The Knr4/Smi1-like domain-containing protein from Acinetobacter poses a problem of mixed chemistry. The site considered here is largely helical, with acidic side chains lying among aromatic and aliphatic ones and lysines on the neighbouring loops. A binder has to cover the nonpolar surface without stranding the charges, which lose water as the interface closes. The binder in this case is an antibody Fv, altered by one or two swaps at each step and compared with the parent, the best design so far. Every structure and outcome below is computed, and none comes from a measurement.

Target sequence: MTLLKTHIEFRSDNFPPTSEEKEEWDRQIWGHTLAKYLSEELPKYGLNVSDFINEDWGYLIPLADEKFKGIWVGCNHYQEYENGFWVFIDPCRPIIKKGFFKKIDISEQLTFVADILNEILTSNPEIYAQHWWDEKDMKLIGE

Starting Fv: VH: EVQLQESGTELVKPGASVKISCKASGYSFEFYKMHWVKQRPEQGLEWIGYIIALITYTKYNEKFKVKATLTADQSSSTAYMQLNSLTSEDSAVYFCKRGPRVDDPIDYWGQGTTLTVSS VL: DIELTQSPSSLSASLGGKVTITCKASQDIRGNLGWYQHKPGKGPRLLIHYASELLPGIPSRFRGSGSGRDYSFSISNLEGGDIATYYCLQYLRGETFGGGTKLEIK

Here is the predicted structure of the unmutated complex.
Amino acid sequence: MTLLKTHIEFRSDNFPPTSEEKEEWDRQIWGHTLAKYLSEELPKYGLNVSDFINEDWGYLIPLADEKFKGIWVGCNHYQEYENGFWVFIDPCRPIIKKGFFKKIDISEQLTFVADILNEILTSNPEIYAQHWWDEKDMKLIGE
Amino acid sequence: EVQLQESGTELVKPGASVKISCKASGYSFEFYKMHWVKQRPEQGLEWIGYIIALITYTKYNEKFKVKATLTADQSSSTAYMQLNSLTSEDSAVYFCKRGPRVDDPIDYWGQGTTLTVSS
Amino acid sequence: DIELTQSPSSLSASLGGKVTITCKASQDIRGNLGWYQHKPGKGPRLLIHYASELLPGIPSRFRGSGSGRDYSFSISNLEGGDIATYYCLQYLRGETFGGGTKLEIK
């Protein structure tokens, strides 16, 4: 019944596109500076990361600790605002499959990562207009 | 149901140390911040700090960095606060609490531990 | 460190009346403010979070508002059960409680 809030939007002028992002032919979504920032901040709160990965939709930051295996933080610029950004947690649903016949509830891990992201983002004075969304509300925004 | 059970009332002498416990049940203890709060009748409420057992992470109010040491034991779902070099200023009721979260605005408080430091 | 200046330190009001308590932060806390009720012999109870959002089960006669550094809390239609000390709490950076407001009803 309770939907998890796994997506946060915010605004900031501190995460501009890199020179490479400005020069890429097909690149309309950036987030390298934000991904680097999050990768440096998460370990300060005890969430280790290995690296971040460029995807066609943005950047993906895998969590490295065994307790968070299979959980990623994603981020990108959102074109609706010039300085607008999304950060989100994947998977966004608490029940995942592990092999045949096994389902694992990761709701506690997802909620924990959300709380850490919230602390990182709200403690930065250059980040503002933060808003958390669950999956249902995200679909309503797209309409 | 979330429950936080603190250790009992303590009477101690100045200069001693005390360790207060907070046993959690009804949730996955290691994934949540456990906060500690000091209450004195004339001074109100003061936040001491929190611990996250999963990652052994602590954050302290600067006022209490030297006075208090927060620890936790995941296997017993118990948070601890040690107070050192006790003075009469440390006589208070001490609460543990699990504060509000992004997905859950309800907080939960222990019953409080009364500490009396008397010469 | 973020400080909260809560005013007044005490209030006296009549049954059915209205009271207002203010909380001023030393810096912008971006709505990261809660209001607690603390009655003798009981643990504190969170009434409002994010400056204005009532917790489940809290009557709408309790209200919070404000932004930036300036926040206020009101209780309408005062009842005898409202006798308590009220605290604001910031949780943007660590936690800081206001000095508290003792409410008496006469």
């Amino acid at each position: 019944m309770t939907l998890l809030k796994t997506h946060i939007e915010f605004r900031s002028d501190n995460f501009p596109p890199t020179s490479e992002e400005k020069e890429e032919w097909d690149r309309q979504i950036w987030g390298h500076t934000l991904a680097k920032y999050l990768s440096e901040e998460l370990p300060k709160y005890g969430l280790n990361v290995s690296d971040f990965i460029n995807e066609d939709w943005g950047y993906l930051i895998p969590l490295a600790d065994e307790k968070f295996k299979g959980i990623w933080v994603g981020c990108n610029h959102y074109q609706e605002y010039e300085n607008g950004f999304w950060v989100f947690i994947d998977p966004c649903r608490p029940i995942i499959k592990k092999g045949f016949f096994k389902k694992i509830d990761i709701s506690e891990q997802l909620t924990f990562v959300a709380d850490i992201l919230n602390e990182i983002l709200t403690s930065n004075p250059e980040i503002y207009a933060q808003h958390w969304w669950d999956e249902k509300d995200m679909k309503l925004i797209g309409e | 149901e979330v429950q936080l059970q603190e250790s009992g009332t303590e009477l101690v002498k100045p200069g001693a140390s005390v360790k207060i416990s907070c046993k959690a049940s009804g949730y996955s203890f290691e994934f949540y911040k456990m906060h500690w709060v000091k209450q004195r009748p004339e001074q109100g409420l003061e936040w001491i700090g929190y611990i996250i057992a999963l990652i052994t992470y602590t954050k302290y109010n600067e006022k209490f960095k030297v006075k208090a040491t927060l620890t936790a034991d995941q296997s017993s779902s118990t948070a601890y606060m040690q107070l050192n070099s006790l003075t009469s200023e440390d006589s208070a009721v001490y609460f543990c609490k699990r504060g509000p979260r992004v997905d859950d605005p309800i907080d939960y408080w222990g019953q409080g531990t009364t500490l009396t430091v008397s010469s | 460190d973020i400080e909260l200046t809560q005013s007044p330190s005490s209030l006296s009001a009549s049954l059915g009346g209205k009271v207002t308590i203010t909380c001023k932060a030393s810096q912008d806390i971006r709505g990261n403010l809660g209001w607690y009720q603390h009655k003798p012999g009981k643990g504190p109870r969170l009434l409002i979070h994010y400056a204005s959002e009532l917790l489940p089960g809290i009557p709408s006669r309790f209200r919070g508002s404000g932004s930036g550094r300036d926040y206020s809390f009101s209780i309408s239609n005062l009842e005898g059960g409202d006798i308590a000390t009220y605290y604001c709490l910031q949780y943007l950076r660590g936690e800081t409680f206001g000095g508290g407001t003792k409410l008496e009803i006469k």

Heavy- and light-chain residues carry the prefixes H: and L:, and target residues carry none. Numbering is sequential along each chain and follows no antibody scheme.

## Step 1: Glycine in CDR-H2

H:L54->G ranks worse than the starting design, which remains the parent. The leucine rests against K67, F68 and F112, a patch formed by aromatic rings and a lysine's hydrocarbon stem. With glycine, no reliable binding pose emerges. Removing the side chain probably uncovers this patch and may also loosen the loop.

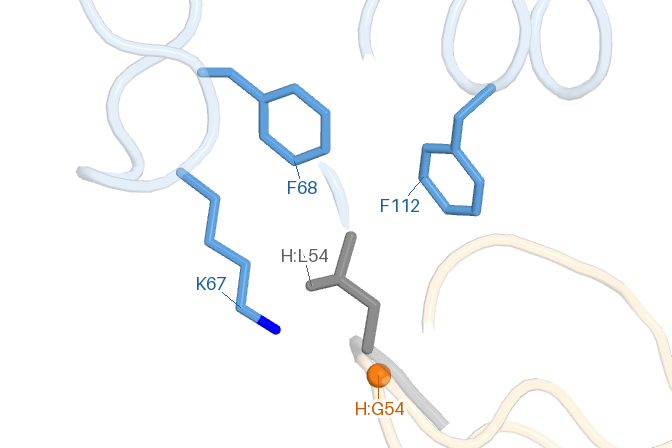
H:L54->G is shown near K67, F68 and F112, with the old side chain gray, the new one orange and target residues blue, as in all the close-ups. The close-ups each come from a single predicted structure, whose polar contacts are dashed; the discussion ignores those that don't recur across predictions.

## Step 2: Histidine in CDR-H1

H:Y32->H comes out ahead in the prediction and becomes the parent. The tyrosine only grazes E108, and the histidine makes no consistent contact with the target. The contacts do not explain the gain, although an indirect effect on loop shape is possible.

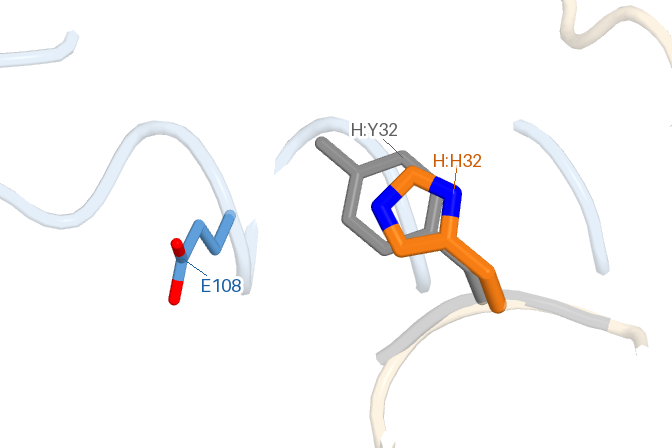
H:Y32->H is shown beside E108.

## Step 3: Relocating an arginine

Together, H:S28->R and H:R101->Y rank far worse and are discarded. In the parent, H:S28 hydrogen-bonds to E108, while H:R101 in CDR-H3 lies against T111 and forms a salt bridge with D115. The variant cannot be placed with confidence. Losing that charge pair is a plausible cause, but the CDR-H1 swap may contribute.

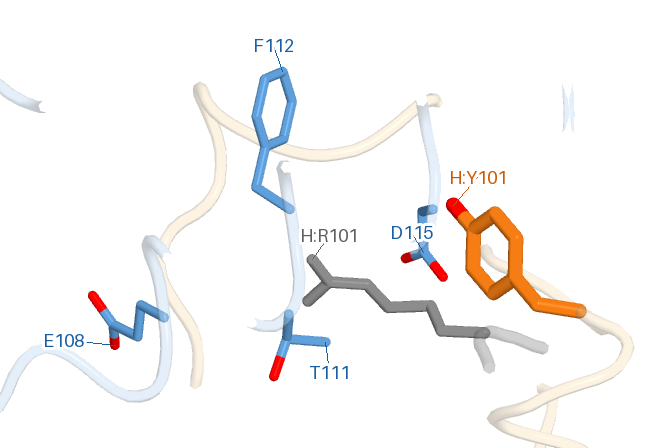
H:R101->Y, laid onto the earlier design's pose, is shown with E108, T111, F112 and D115.

## Step 4: Phenylalanine in CDR-H2

H:L54->F underperforms in silico, so the leucine stays. An aromatic ring might seem a natural partner for F68 and F112, yet the leucine's contacts with them and K67 give way to an uncertain pose. Since glycine also fares worse, the patch seems to select for size and shape as well as hydrophobicity.

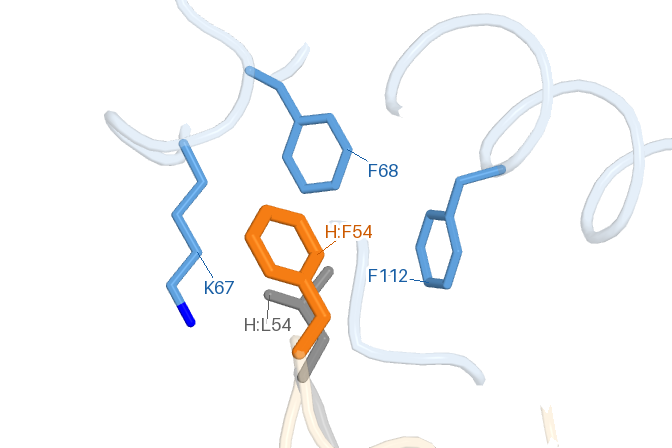
H:L54->F is shown with K67, F68 and F112.

## Step 5: The CDR3 arginines

With H:R101->V and L:R93->S, the modelled interaction gets much weaker, and neither swap is kept. No dependable pose is found. L:R93 only brushes S123 in the parent, whereas valine cannot reproduce the salt bridge from H:R101 to D115. This second large loss involving H:R101 points to that arginine, though neither step isolates it.

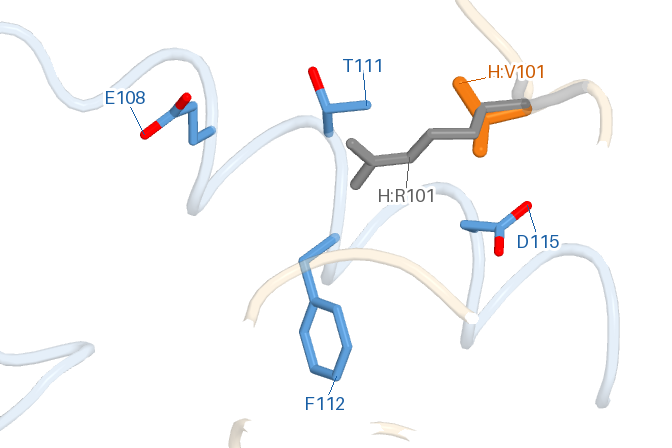
H:R101->V is shown among E108, T111, F112 and D115.

## Step 6: Histidine in CDR-H3

H:V102->H is predicted to destabilize the complex and is dropped. The valine sits among K5, D115, N118 and W132, and its backbone hydrogen-bonds to D115. The histidine variant has no well-defined pose. A larger, more polar ring may fit poorly where a compact side chain lets the backbone approach the helix.

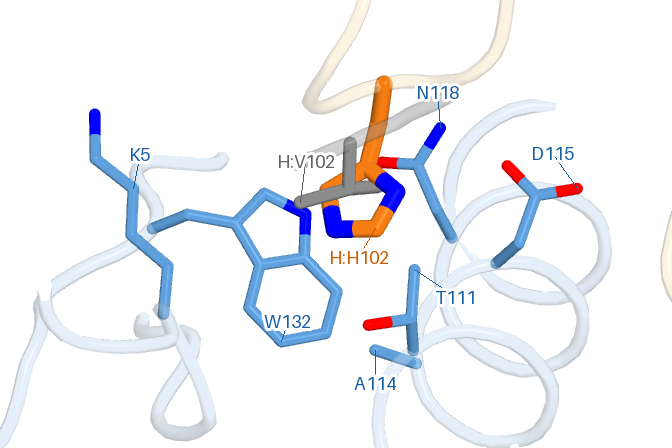
H:V102->H is shown with K5, T111, A114, D115, N118 and W132.

## Step 7: Lysine in CDR-H2

H:Y57->K outperforms the parent in silico and replaces it. Both side chains lie against Y45, the lysine presumably using its methylene groups. Elsewhere, H:V102 gains contact with A114, but H:K59 loses its salt bridge with E119. This mixed exchange offers no clear reason for the improvement.

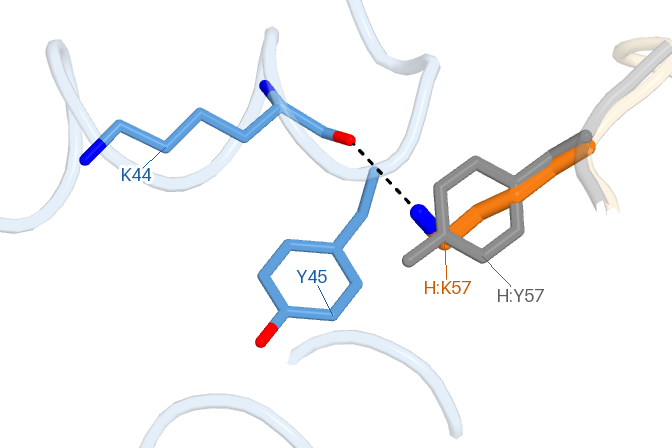
H:Y57->K is shown next to K44 and Y45.

## Step 8: Alanine and valine

The pair H:L54->A and L:R93->V comes out behind in the prediction, leaving the parent unchanged. Alanine makes a backbone hydrogen bond to K67 but gives up the leucine's packing on K67, F68 and F112. The valine loses the hydrogen bond that L:R93 makes to the S123 backbone in this parent. H:E30 gains a salt bridge with K67, while H:Y50 loses its hydrogen bond to E119. The result fits a preference for leucine at H:54, although the light-chain swap may share responsibility.

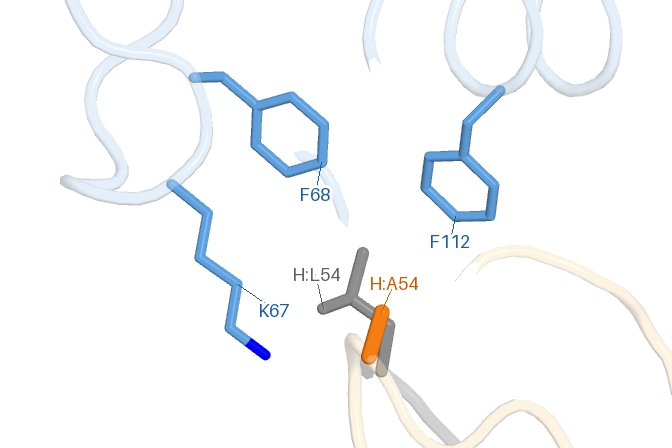
H:L54->A is shown with K67, F68 and F112.

## Step 9: Threonine and phenylalanine in CDR-H1

H:S28->T with H:K33->F ranks better, and both swaps are carried forward. The threonine keeps only a glancing contact with E108, where the serine packed. The phenylalanine trades the lysine's salt bridge with E119 for packing across D115, I116 and E119. The glutamate still has partners, as H:K59 regains its salt bridge and H:Y50 now packs against it.

Some contacts lapse: H:F31 with Q109, H:I55 with F112, and the L:R93 hydrogen bond to S123. Covering the helix around I116 while another lysine pairs with E119 may outweigh these losses, but the credit belongs to the two swaps jointly.

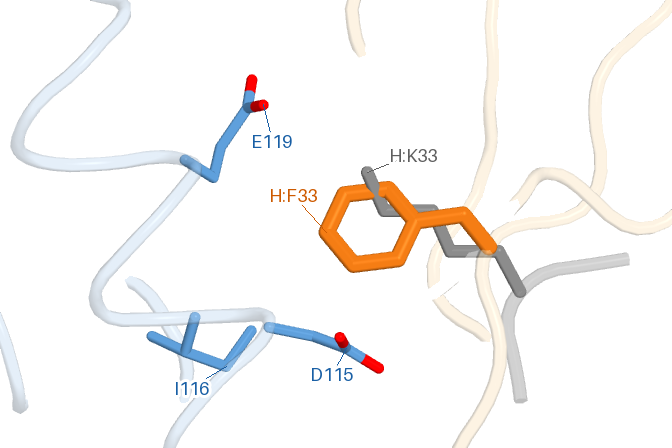
H:K33->F is shown against D115, I116 and E119.

## Step 10: Two polar side chains

H:I55->T and L:R30->N together are predicted to stabilize the complex, giving a new parent. The threonine preserves the isoleucine's packing on Y45 and G46 and adds a hydrogen bond to the Y45 backbone. The asparagine gives up the arginine's contact with Y128 and only skims A129 and Q130. Meanwhile H:F31 recovers Q109, and H:I52 gains Y45 and I116. A small polar residue plausibly suits the accessible backbone at this helix end, though its effect cannot be separated from that of the light-chain swap.

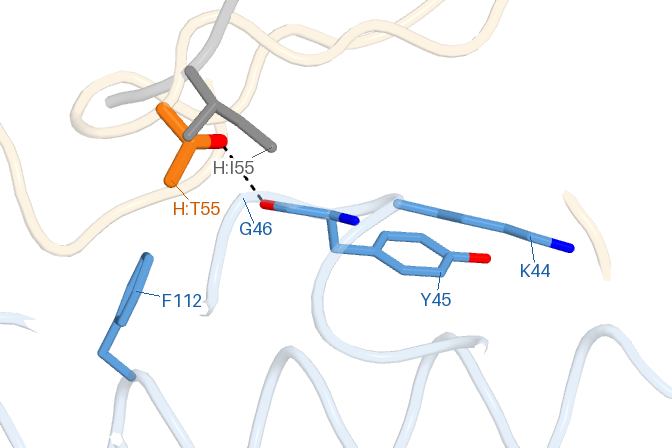
H:I55->T is shown with K44, Y45, G46 and F112.

## Step 11: Lysine and tyrosine

Combining H:I52->K with H:V102->Y makes the modelled interaction weaker, so the parent stands. The lysine keeps I116 and forms a salt bridge with E119, but abandons Y45 and F112. The tyrosine retains the valine's contacts, adds packing on T111 and D115, and hydrogen-bonds to the K5 backbone. H:F33 and H:T55 pick up F112, but lose E119 and Y45 respectively.

New contacts evidently need not improve a design. The cost may lie in placing a charge at a nonpolar position, in fitting another ring at H:102, or in both.

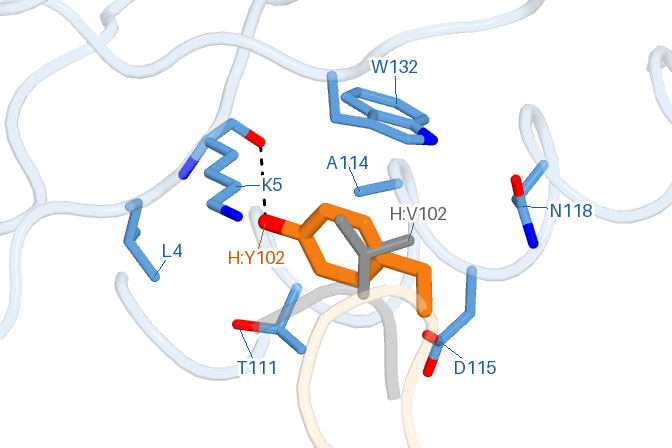
H:V102->Y is shown with L4, K5, T111, A114, D115, N118 and W132.

## Step 12: Tyrosine and histidine

H:F31->Y plus H:I52->H falls far behind in the prediction and is set aside. The tyrosine keeps E108 and F112 but loses F68 and Q109, and the histidine keeps Y45 and I116 but loses F112. H:L54 also leaves K67 and F68, and H:F33 leaves D115, while L:N30 gains packing on A129 and a hydrogen bond to the Q130 backbone. Both swaps bring polar atoms to the cluster around F68 and F112, which suggests that this region prefers plain hydrocarbon.

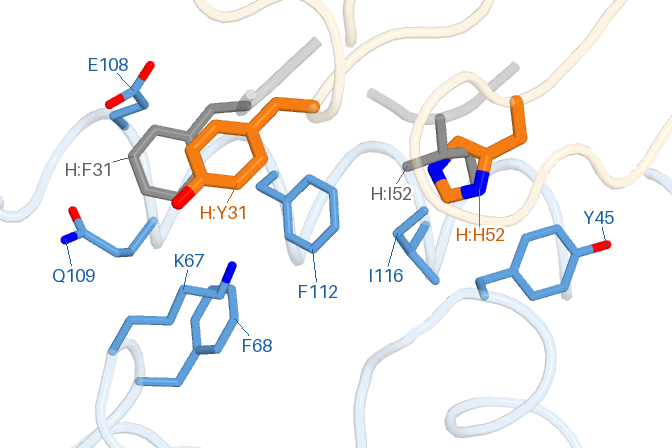
H:F31->Y and H:I52->H are shown with Y45, K67, F68, E108, Q109, F112 and I116.

## Step 13: Serine in CDR-H2

H:T55->S ranks about level with the parent, which is retained. Serine still touches Y45 but lacks the backbone hydrogen bond and the G46 contact. H:K57 loses K44 and G46, and L:N30 gains a hydrogen bond to the Q130 backbone. The threonine's hydrogen bond thus appears dispensable, which cautions against crediting it with the gain in step 10.

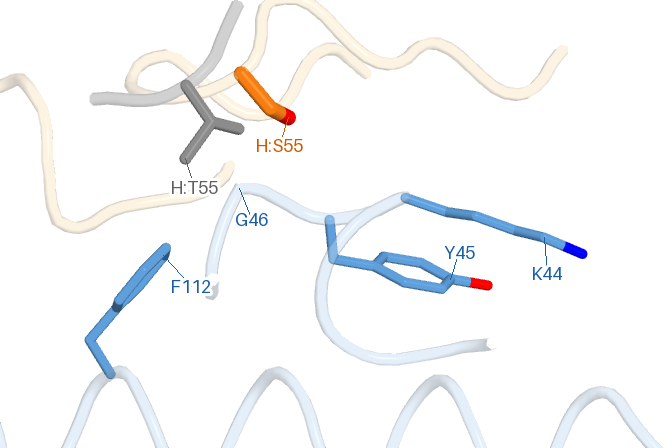
H:T55->S is shown with K44, Y45, G46 and F112.

## Step 14: Tyrosine in CDR-H2

The reversion H:K57->Y leaves the predicted interaction essentially unchanged and is not adopted. Lysine now spans K44, Y45 and G46, whereas tyrosine meets only Y45. H:I52 loses Y45 and I116, and L:N30 again bonds to the Q130 backbone. The lysine's advantage in step 7 therefore seems to depend on the surrounding sequence.

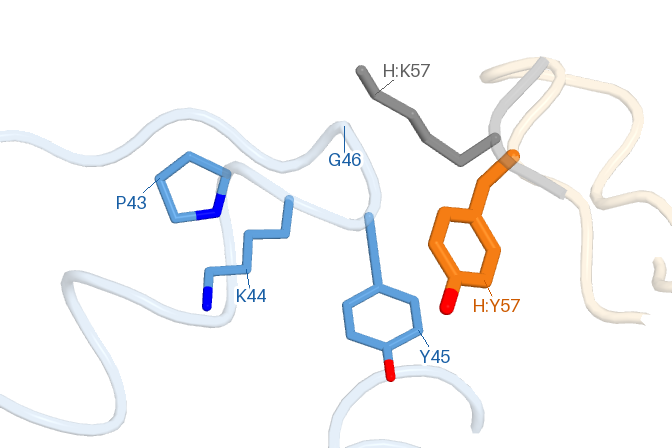
H:K57->Y is shown with P43, K44, Y45 and G46.

## Step 15: Proline and tyrosine

H:F31->P with H:R101->Y underperforms by a wide margin in silico, and the parent is kept. The pair removes both the ring that covers F68, E108, Q109 and F112 and the arginine that pairs with D115. No trustworthy pose remains. Either loss could be responsible, and proline may also distort CDR-H1.

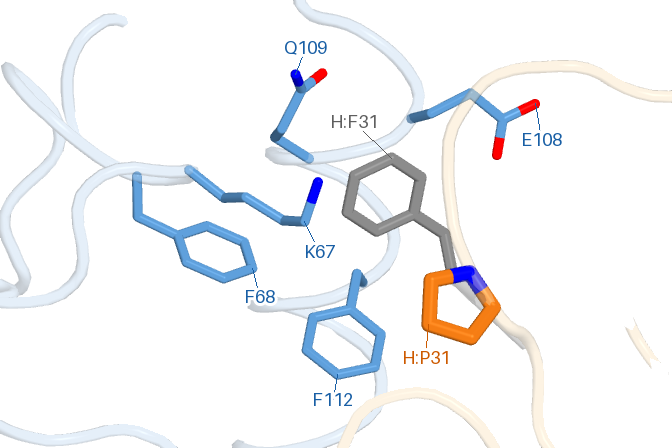
H:F31->P, laid onto the earlier design's pose, is shown with K67, F68, E108, Q109 and F112.

## Step 16: Isoleucine in CDR-H3

H:D103->I ranks worse, so the aspartate is retained. Isoleucine keeps L4 and K5 and reaches T111 and A114, but its side chain cannot hydrogen-bond to the K5 backbone as the aspartate does. H:T28 gains a backbone hydrogen bond to E108, H:L54 reaches G46, and L:N30 bonds to Q130. Against this, H:F33 loses E119, H:I52 loses I116, and H:T55 loses its bond to Y45. The aspartate may anchor CDR-H3 in a way that extra packing cannot replace.

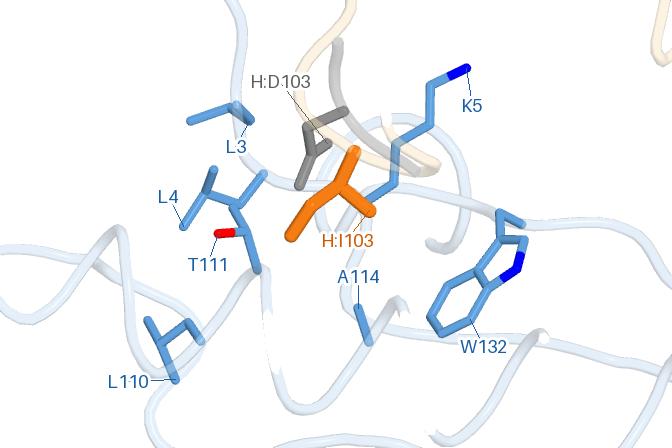
H:D103->I is shown with L3, L4, K5, L110, T111, A114 and W132.

## Step 17: Tyrosine and glutamate

H:F33->Y and H:Y50->E are together predicted to destabilize the complex, and neither is carried forward. The new tyrosine keeps I116 but loses D115 and E119. The glutamate replaces a hydrogen-bond donor to E119 with a nearby negative charge. H:I52 also loses I116 and H:T55 loses Y45, although L:N30 bonds to Q130. Repulsion between the carboxylates is a likely contributor, but the added hydroxyl at H:33 may matter too.

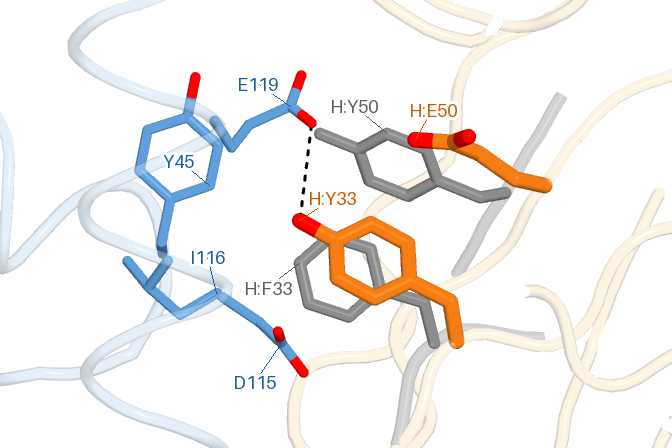
H:F33->Y and H:Y50->E are shown with Y45, D115, I116 and E119.

## What the predictions favor

The best design overall comes from step 10 and carries H:S28->T, H:Y32->H, H:K33->F, H:I55->T, H:Y57->K and L:R30->N. It ranks far better than the start, and its interface is predicted with confidence.

Final Fv: VH: EVQLQESGTELVKPGASVKISCKASGYTFEFHFMHWVKQRPEQGLEWIGYIIALTTKTKYNEKFKVKATLTADQSSSTAYMQLNSLTSEDSAVYFCKRGPRVDDPIDYWGQGTTLTVSS VL: DIELTQSPSSLSASLGGKVTITCKASQDINGNLGWYQHKPGKGPRLLIHYASELLPGIPSRFRGSGSGRDYSFSISNLEGGDIATYYCLQYLRGETFGGGTKLEIK

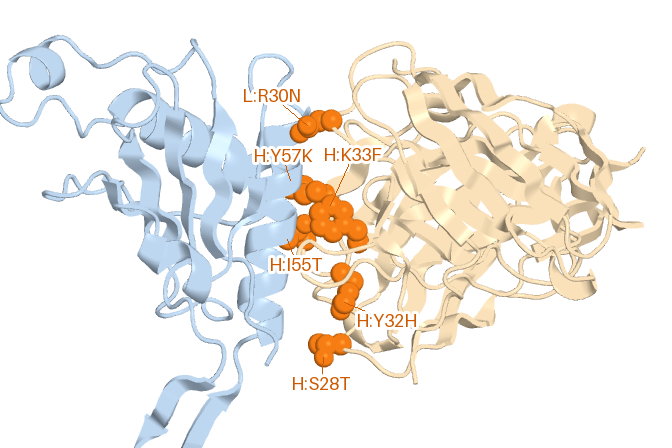
The final complex is shown with the target pale blue, the binder pale orange and the side chains that differ from the start as orange spheres.

The heavy chain carries most of the modelled interface, with L:L92 and L:R93 adding contacts around T122, S123 and P125. At the centre, the predictions favor nonpolar side chains over Y45, F68, F112 and I116: phenylalanine at H:31 and H:33, isoleucine at H:52 and leucine at H:54. In CDR-H3, they favor a compact valine at H:102 near W132 and an aspartate at H:103 to meet the K5 backbone.

The target's charges are matched by H:R101 at D115, H:K59 and the H:Y50 hydroxyl at E119, and H:E30 at K67. The edge near Y45 is more tolerant, accepting threonine or serine at H:55 and, in the final background, lysine or tyrosine at H:57.

The predictions disfavor shrinking or enlarging H:L54, putting a ring at H:102 and making H:103 hydrophobic. On the less direct evidence of paired swaps, they also argue against removing H:R101, adding polar groups to the nonpolar centre and placing an acid beside E119.